Designing a nanobody against a bacterial DUF4019 domain

A histidine stood out on one strand of the target, a bacterial DUF4019 domain-containing protein, offering a ring that could both pack against a partner and form hydrogen bonds. The site also took in a helical surface rich in nonpolar side chains.

Target sequence: MLIAGMFVLAGCSAGKDLPLAEQGVTDFHKKLDAGQFDALYAAAGDDLKRSATAATWDQLLAAVHRKLGAFKSGSSAGWNDNFTPSGHFLYLNYASDYERGKAQENFAFRITGGKALLVGYHVNSDALILN

Starting nanobody sequence: QVQLQESGGGLVQPGGSLRLSCAASGLRSRYLNSGWFRQAPGKEREFVAMINGLIGKADYADSVKGRFTISRDNGKNTVYLQMDSLKPEDTAVYYCAAASKVFFFSKLPENYDSWGQGTQVTVSS

This is the structural model for those sequences.
Amino acid sequence: MLIAGMFVLAGCSAGKDLPLAEQGVTDFHKKLDAGQFDALYAAAGDDLKRSATAATWDQLLAAVHRKLGAFKSGSSAGWNDNFTPSGHFLYLNYASDYERGKAQENFAFRITGGKALLVGYHVNSDALILN
Amino acid sequence: QVQLQESGGGLVQPGGSLRLSCAASGLRSRYLNSGWFRQAPGKEREFVAMINGLIGKADYADSVKGRFTISRDNGKNTVYLQMDSLKPEDTAVYYCAAASKVFFFSKLPENYDSWGQGTQVTVSS
């Protein structure tokens, strides 16, 4: 086994995993706009479910949706692929445009079994500061 | 670029109280998840408490529920940990932390990307 084989495997993993995670971001924005917060929670990784109840998740996303309005567009602002003792995580950063303002969004996905499971979300926007 | 500075640690007798403070600086720091972790000698850093910056909801490690209270003063951009009924087992270096990537997965240290330098709390007679 070549050392280059390990690098290629990591590169191939990121190369295949990144599109899955980007589809997860697209799905996130679609469901956020539709108010389908429960569907996002149901599909999320156990890391998310251990850190927040469905009710708390619902409260959070409802606040984001109310304060930002409808999602308009977003572009990748980078990503970071991270292997830790607790798992393989892929972080995506987005520069997003919502009805009521611009936002920087950070998504965390656990990569497991050929899937990208949402395990974290953060948003930073001036529109959130008003309340 | 969030900078965190803890204060309020010290030596206290069992059953006593301390209030730790964490002053935050940087843009939009008041809307980040904020947490407290602790590390005793020879042990891994463990979760103590967190508060969500957007909805104000707090969560606690089982070992401190009912004794510790996390709170936030948005006007001072400061997070507090009120520690009551202190036990020798609470002796540790306490770290303030903030997370910009995760709203509610703040119980794992790897999800926090800003850390204070730590403040020593010693519970001893």

Nothing here rests on binding experiments: every structure and every outcome was a prediction. Residues are numbered sequentially along each chain, without an antibody numbering scheme.

In the starting model, all three binding loops of the nanobody met the target. In CDR3, Phe103 lay against that histidine, target His122, and Phe104 against target Ala52 and Leu60. In CDR2, Leu54 covered target Leu60, Ala63 and Lys67, Ile55 rested on target Gln59 and Leu60, and Lys57 hydrogen-bonded to target Thr56. In CDR1, Arg28 formed a hydrogen bond to target Asn124 and a salt bridge with target Asp126, while leaning on target Ile129. Each round made substitutions in the running best, which at first was this starting design.

Round 1. Binder Phe103, the CDR3 residue lying against target His122, was changed to Glu. The variant was predicted to bind worse and was dropped. The glutamate could not be placed reliably, but exchanging an aromatic ring for a carboxylate probably gave up packing and brought a charge close to nonpolar surface.

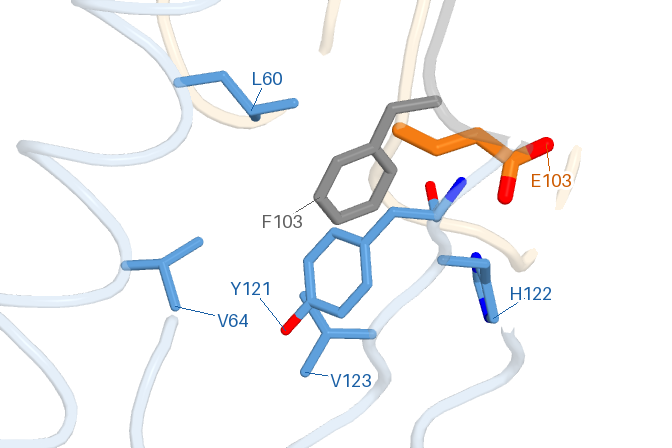
Binder Phe103 to Glu, with the old side chain in gray, the new one in orange, and target Leu60, Val64, Tyr121, His122 and Val123 in blue. These views use one predicted model apiece and draw its polar contacts as dashes; only those that persist from model to model count as bonds in the text.

Round 2. The binder received Arg30 to Ile in CDR1, with Phe103 to Asn and Phe105 to Ile in CDR3. Phe103 had rested on target His122, whereas Arg30 only grazed target Ile129 and Phe105 only grazed target Ser51. This combination came out behind in the prediction. No trustworthy pose emerged. Losing the ring at 103 may have mattered again, but its effect could not be separated from the others.

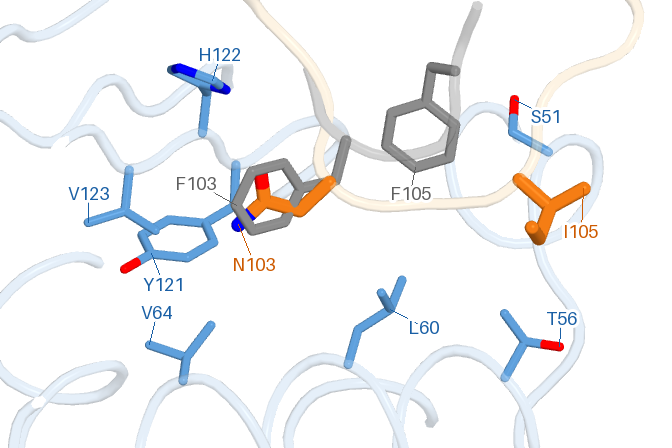
Binder Phe103 to Asn and Phe105 to Ile, near target Ser51, Thr56, Leu60 and His122.

Round 3. Phe103 to Tyr added a hydroxyl to the binder ring that met target His122. The substitution was predicted to be tolerated, with no clear gain or loss, so the starting design remained the running best. The position of the tyrosine was uncertain, though its resemblance to phenylalanine plausibly let it play the same part.

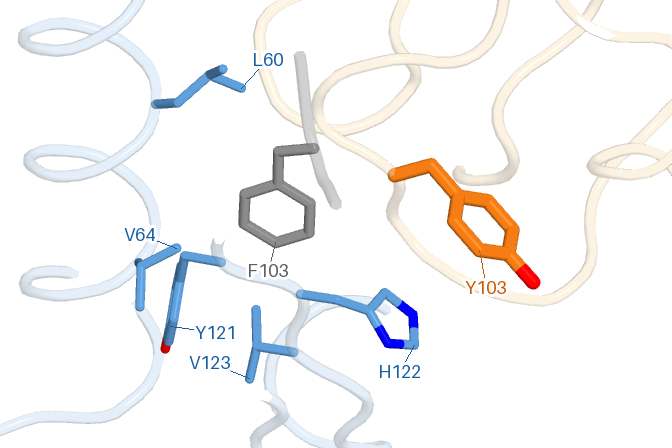
Binder Phe103 to Tyr, beside target Leu60, Tyr121, His122 and Val123.

Round 4. Leu32 to Ile in CDR1 accompanied Phe103 to Arg and Phe105 to Trp in CDR3. Binder Leu32 had no lasting contact at this stage, Phe103 lay on target His122, and Phe105 brushed target Ser51. Together the substitutions were expected to reduce affinity, and none was kept. The model settled on no dependable arrangement, leaving the charge at 103 and the extra bulk at 105 as possible but unproven causes.

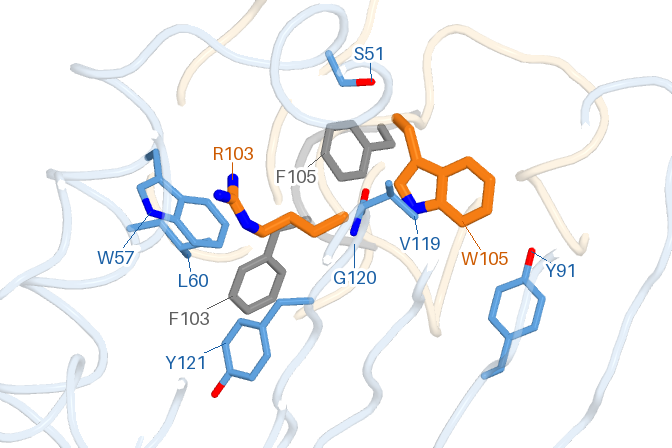
Binder Phe105 to Trp and Phe103 to Arg, with target Ser51, Trp57, Leu60 and Tyr121.

Round 5. CDR3 took Phe103 to Gly, Phe104 to Ala and Lys107 to Arg. The ring at 103 had covered target His122 and the ring at 104 target Ala52 and Leu60, while binder Lys107 had no steady partner. The set was predicted to be advantageous and became the running best. Gly103 lightly touched target Leu60, Tyr121 and His122, and Ala104 lightly touched target Ala52, Trp57, Leu60 and Tyr121. Arg107 found no steady partner either, and binder Lys57 lost its hydrogen bond to target Thr56. These faint contacts did not by themselves explain the gain. Smaller residues perhaps let the loop settle closer between the target's helix and strand, though no single substitution could be credited.

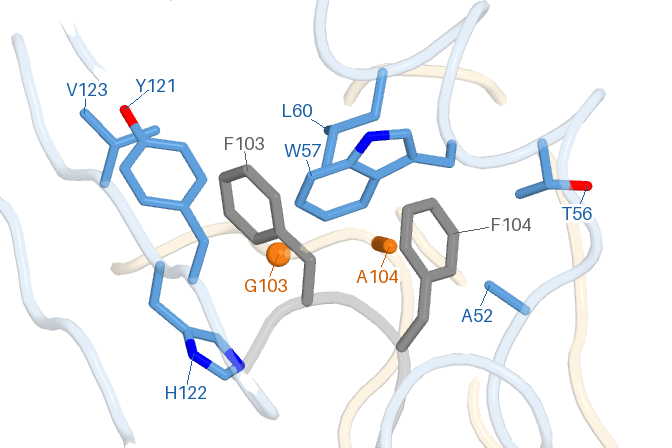
Binder Phe104 to Ala and Phe103 to Gly, among target Ala52, Trp57, Leu60, Tyr121 and His122.

Round 6. Binder Gly103, in light contact with target Leu60, Tyr121 and His122, was changed to Glu. The prediction put this variant far behind the running best. It had no reliable pose. Glutamate had now lost to both a large residue and a tiny one, which suggested that its charge was unwelcome here, since shielding a carboxylate from water is costly.

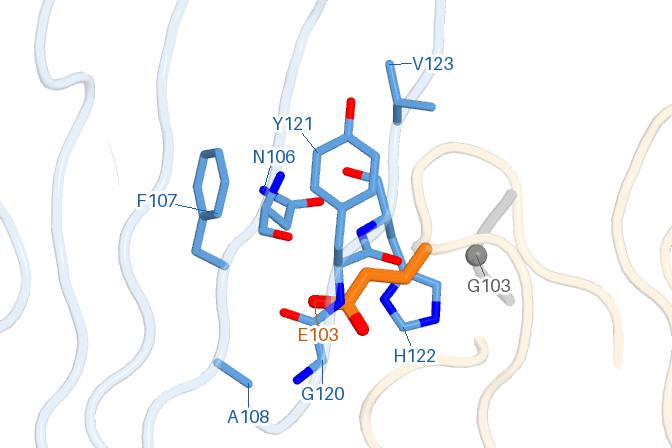
Binder Gly103 to Glu, laid onto the earlier design's pose, with target Asn106, Tyr121, His122 and Val123.

Round 7. Gly103 to Tyr, Phe105 to Ser and Asn111 to Asp were made together in CDR3. In the running best, Gly103 skimmed target Leu60, Tyr121 and His122, Phe105 now rested on target Ala52 and Thr56, and Asn111 just reached target His122. A large reduction in affinity was expected, and the new contacts could not be established. Tyrosine had been an acceptable stand-in for phenylalanine, but it may have undone a closer fit allowed by glycine. Lost packing at 105 or the new charge at 111 could also have contributed.

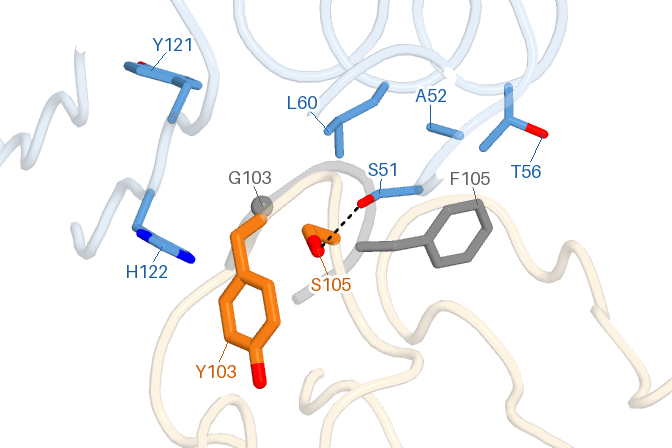
Binder Phe105 to Ser and Gly103 to Tyr, near target Ala52, Thr56, Leu60 and His122.

Round 8. In CDR2, Asn52 to Arg lengthened a binder side chain that had only grazed target Leu60. The design was predicted to bind worse and was set aside. Arg52 made just a glancing contact with target Thr56, so the likely problem was a long, charged side chain that gained no salt bridge in return.

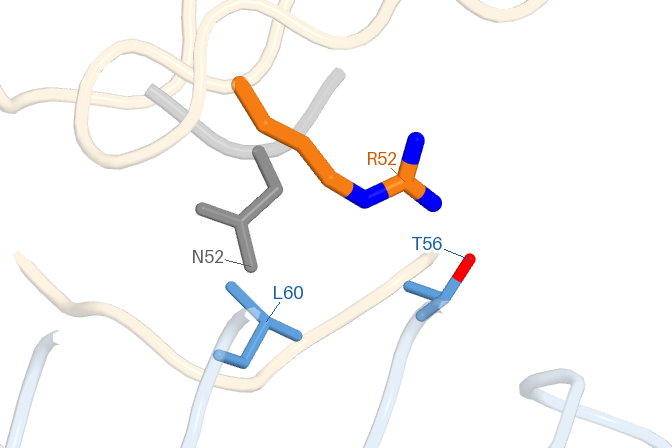
Binder Asn52 to Arg, beside target Thr56 and Leu60.

Round 9. Binder Leu32 in CDR1, by now nestled against target Leu128 and Ile129, was changed to Tyr. This substitution was predicted to be severely damaging. No pose could be trusted, but a longer, rigid ring with a polar tip probably fitted those branched aliphatic side chains less well than leucine had.

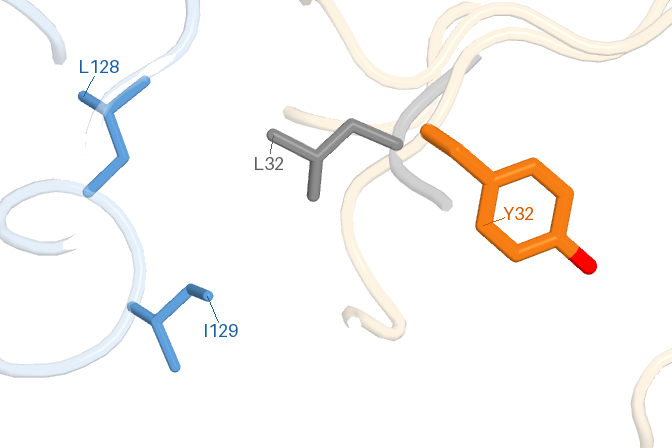
Binder Leu32 to Tyr, with target Leu128 and Ile129.

Round 10. Ala104 to Tyr put a ring back at a CDR3 position where alanine lightly touched target Ala52, Trp57, Leu60 and Tyr121. The variant came out far behind in the prediction, and its placement was unresolved. Although the starting design had carried phenylalanine here, the remodelled loop apparently left little room for an aromatic side chain.

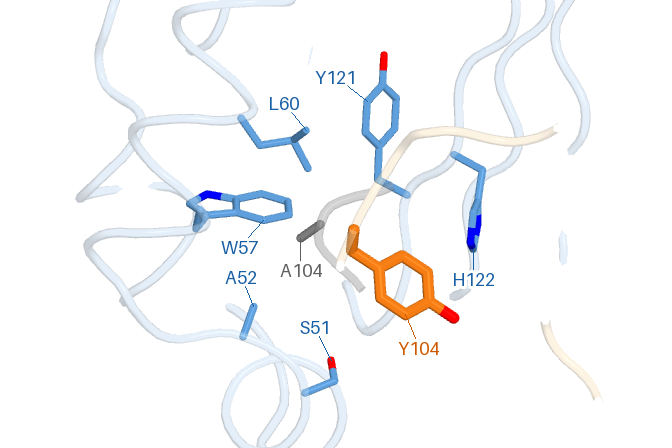
Binder Ala104 to Tyr, among target Ala52, Trp57, Leu60 and Tyr121.

Round 11. Binder Phe105, whose ring lay on target Ala52 and Thr56, was changed to Val. The substitution was expected to enhance affinity and was carried into the running best. Val105 sat against target Ser51, and its backbone formed a hydrogen bond to target His122. Because it was made alone, this change could be credited with the gain. The compact side chain probably allowed the CDR3 main chain to approach the histidine.

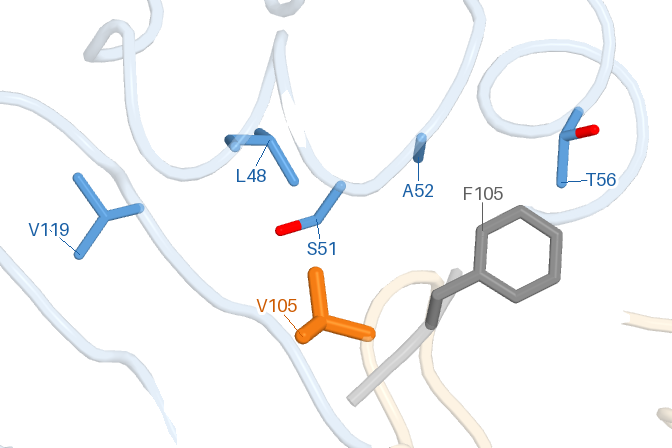
Binder Phe105 to Val, near target Leu48, Ser51, Ala52, Thr56 and Val119.

Round 12. Each binding loop received a substitution: Leu32 to Ile, Ile55 to Thr and Ser106 to Thr. Leu32 had lain against target Leu128 and Ile129, Ile55 had covered target Gln59 and Leu60, and Ser106 had hydrogen-bonded to target His122. Far worse binding was predicted, with no dependable pose. Threonine at 55 may have weakened nonpolar packing on the helix, and branching near the backbone at 32 or 106 may have disturbed the fit.

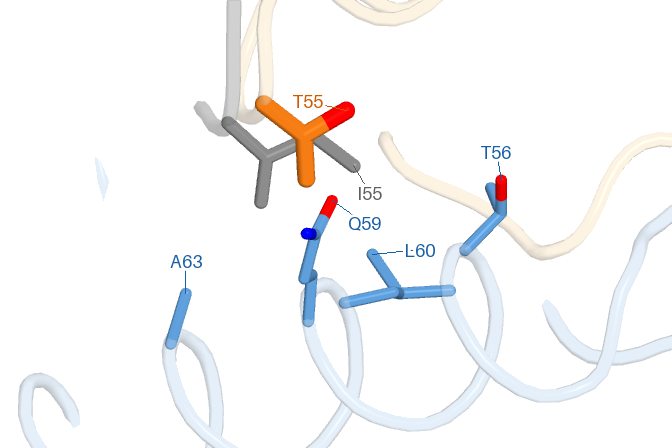
Binder Ile55 to Thr, facing target Thr56, Gln59, Leu60 and Ala63.

Round 13. Leu32 to Ala in CDR1 was combined with Lys101 to Tyr and Gly103 to Pro in CDR3. Binder Lys101 had stretched across the target's strand residues Asn106, His122, Val123 and Asn124. Leu32 met target Leu128 and Ile129, and Gly103 skimmed target Leu60, Tyr121 and His122. The trio was predicted to be highly damaging, and its contacts remained unknown. Each change was a plausible cause, since alanine offers less packing surface, tyrosine lacks the charge and flexibility of lysine, and proline restricts the backbone.

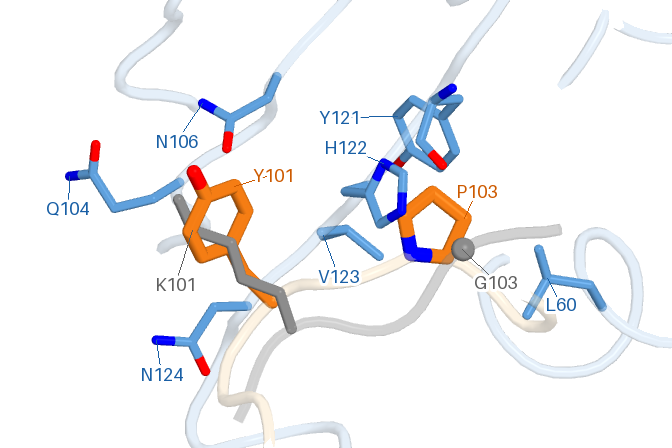
Binder Lys101 to Tyr and Gly103 to Pro, laid onto the earlier design's pose, with target Asn106, Tyr121, His122, Val123 and Asn124.

Round 14. The binder took Ile55 to Val, Lys101 to Gln and Asn111 to Leu. Ile55 had rested on target Gln59 and Leu60, Lys101 had spanned target Asn106 and His122 through Asn124, and Asn111 had brushed target His122. These substitutions were expected to reduce affinity sharply. Without a reliable structure, a shorter side chain on the helix and the loss of positive charge at 101 were only candidate explanations.

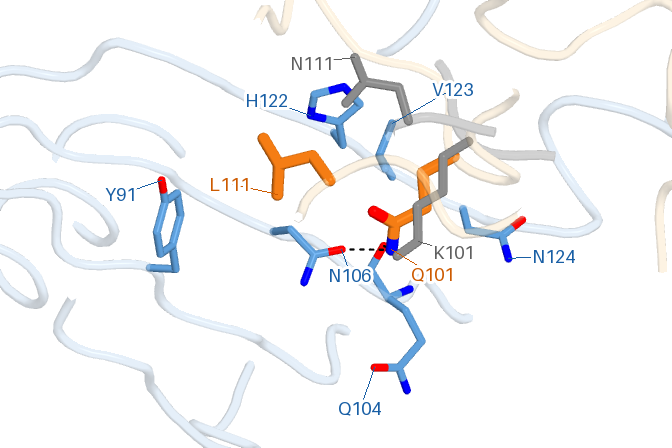
Binder Lys101 to Gln and Asn111 to Leu, near target Asn106, His122, Val123 and Asn124.

Round 15. Leu32 to Val, Ile55 to Leu and Ser106 to Arg revisited the binder positions of round 12. The old residues had supplied, respectively, packing against target Leu128 and Ile129, packing against target Gln59 and Leu60, and a hydrogen bond to target His122. In the prediction the variant fell far behind, and it could not be positioned with confidence. Arginine was perhaps too long to reproduce the serine's hydrogen bond, although the reshaped aliphatic residues could have shared the blame.

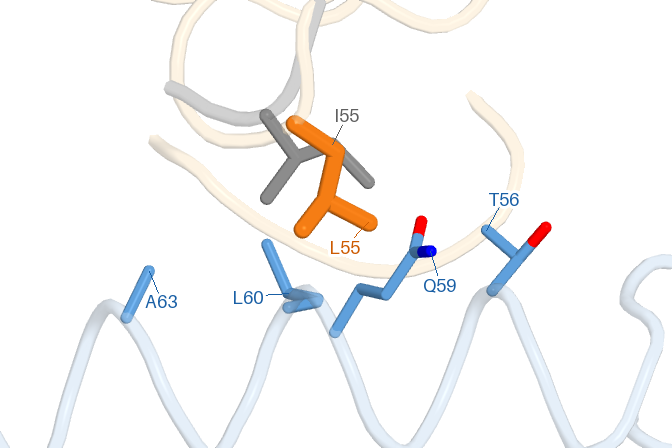
Binder Ile55 to Leu, laid onto the earlier design's pose, with target Thr56, Gln59, Leu60 and Ala63.

Round 16. Gly56 to Asp in CDR2 came with Ser100 to Lys and Lys101 to Arg in CDR3. Binder Gly56 had no persistent contact, Ser100 grazed target Val123 and Asn124, and Lys101 lay across target Asn106, His122, Val123 and Asn124. The design was predicted to bind better, and all three substitutions entered the running best. Asp56 made no steady contact, Lys100 kept the serine's light touch, and Arg101 rested on target His122 and Val123. Binder Val102 lost its packing against target Leu60. The contacts offered no clear explanation for the improvement, and no substitution was isolated as its source.

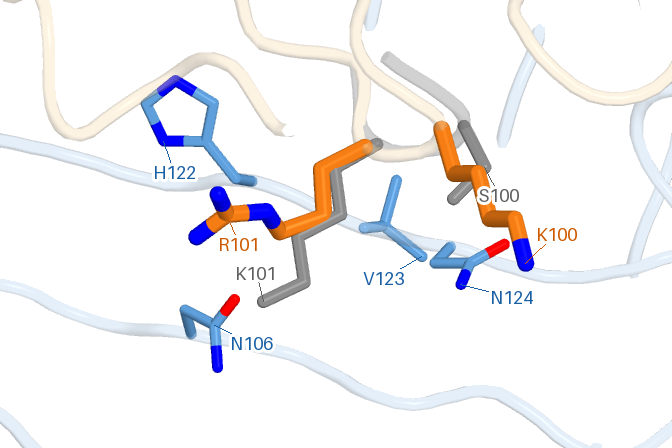
Binder Lys101 to Arg and Ser100 to Lys, beside target Asn106, His122, Val123 and Asn124.

Round 17. Ser29 to Tyr and Leu32 to Tyr in CDR1 were joined by Ala104 to Leu in CDR3. Binder Ser29 had just reached target Ile129, Leu32 had leaned on that same residue, and Ala104 now sat against target Trp57. Much worse binding was predicted, so the running best stood. Tyr29 hydrogen-bonded to target Asp126, binder Tyr31 gained packing on target Ile129, and Leu104 met target Ala52, Thr56, Trp57 and Leu60. However, Tyr32 had no steady contact, and binder Ser106 lost its hydrogen bond to target His122. Those losses probably outweighed the additions, in keeping with the predicted cost of Tyr32 alone in round 9 and of bulk at 104 in round 10.

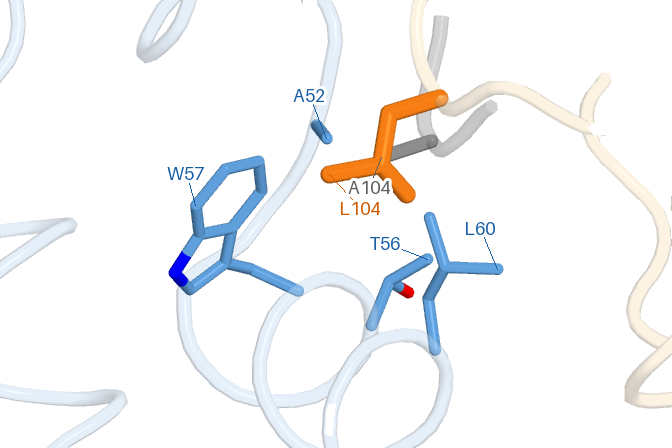
Binder Ala104 to Leu, among target Ala52, Thr56, Trp57 and Leu60.

Round 18. Binder Asn52, still in faint contact with target Leu60, was again changed to Arg, now in the updated running best. The substitution was expected to reduce affinity and was not kept. Arg52 pressed against target Thr56, binder Val102 regained its contact with target Leu60, and binder Ala104 formed a main-chain hydrogen bond with the backbone of target Tyr121. The bond from binder Ser106 to target His122 disappeared. That loss may have contributed, but arginine had also fallen behind in round 8, suggesting a more general mismatch with this position.

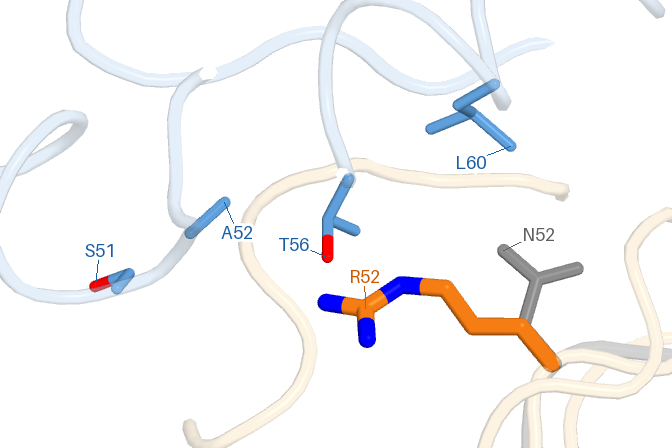
Binder Asn52 to Arg, with target Ser51, Ala52, Thr56 and Leu60.

The overall best was the design from round 16, which was predicted to bind far better than the start. It carried Gly56 to Asp, Ser100 to Lys, Lys101 to Arg, Phe103 to Gly, Phe104 to Ala, Phe105 to Val and Lys107 to Arg, and its interface was modelled with moderate confidence.

Final nanobody sequence: QVQLQESGGGLVQPGGSLRLSCAASGLRSRYLNSGWFRQAPGKEREFVAMINGLIDKADYADSVKGRFTISRDNGKNTVYLQMDSLKPEDTAVYYCAAAKRVGAVSRLPENYDSWGQGTQVTVSS

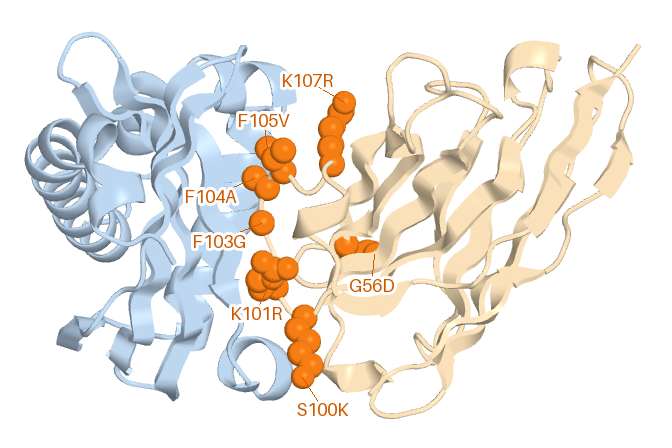
The whole final complex, with the target in pale blue, the binder in pale orange, and the side chains that differ from the start as orange spheres.

Against this target, the predictions favored a CDR3 with small central residues and a backbone close to the strand bearing target His122. That meant glycine at binder position 103, alanine at 104 against target Trp57, and valine at 105 against target Ser51. Binder Val102 paired backbone to backbone with target Val123, while binder Ser106 and the backbone of Val105 hydrogen-bonded to the histidine. A long, positively charged residue at binder position 101 lay over target His122 and Val123.

Around this core, the predictions favored keeping the binder's aliphatic residues: Leu32 on target Ile129, Ile55 on target Gln59 and Leu60, and Leu54, which was never varied, on target Ala63 and Lys67. Binder Arg30 supplied the final salt bridge to target Asp126 and also leaned on target Ile129. The clearest things to avoid, each tested alone, were glutamate at binder position 103, tyrosine at 32 or 104, and arginine at 52. Changes at 55, 106 and 111 were disfavored only in combinations, so the evidence there was weaker. Bulkier side chains that added contacts brought no predicted benefit in the designs that also lost the hydrogen bond from binder Ser106 to target His122.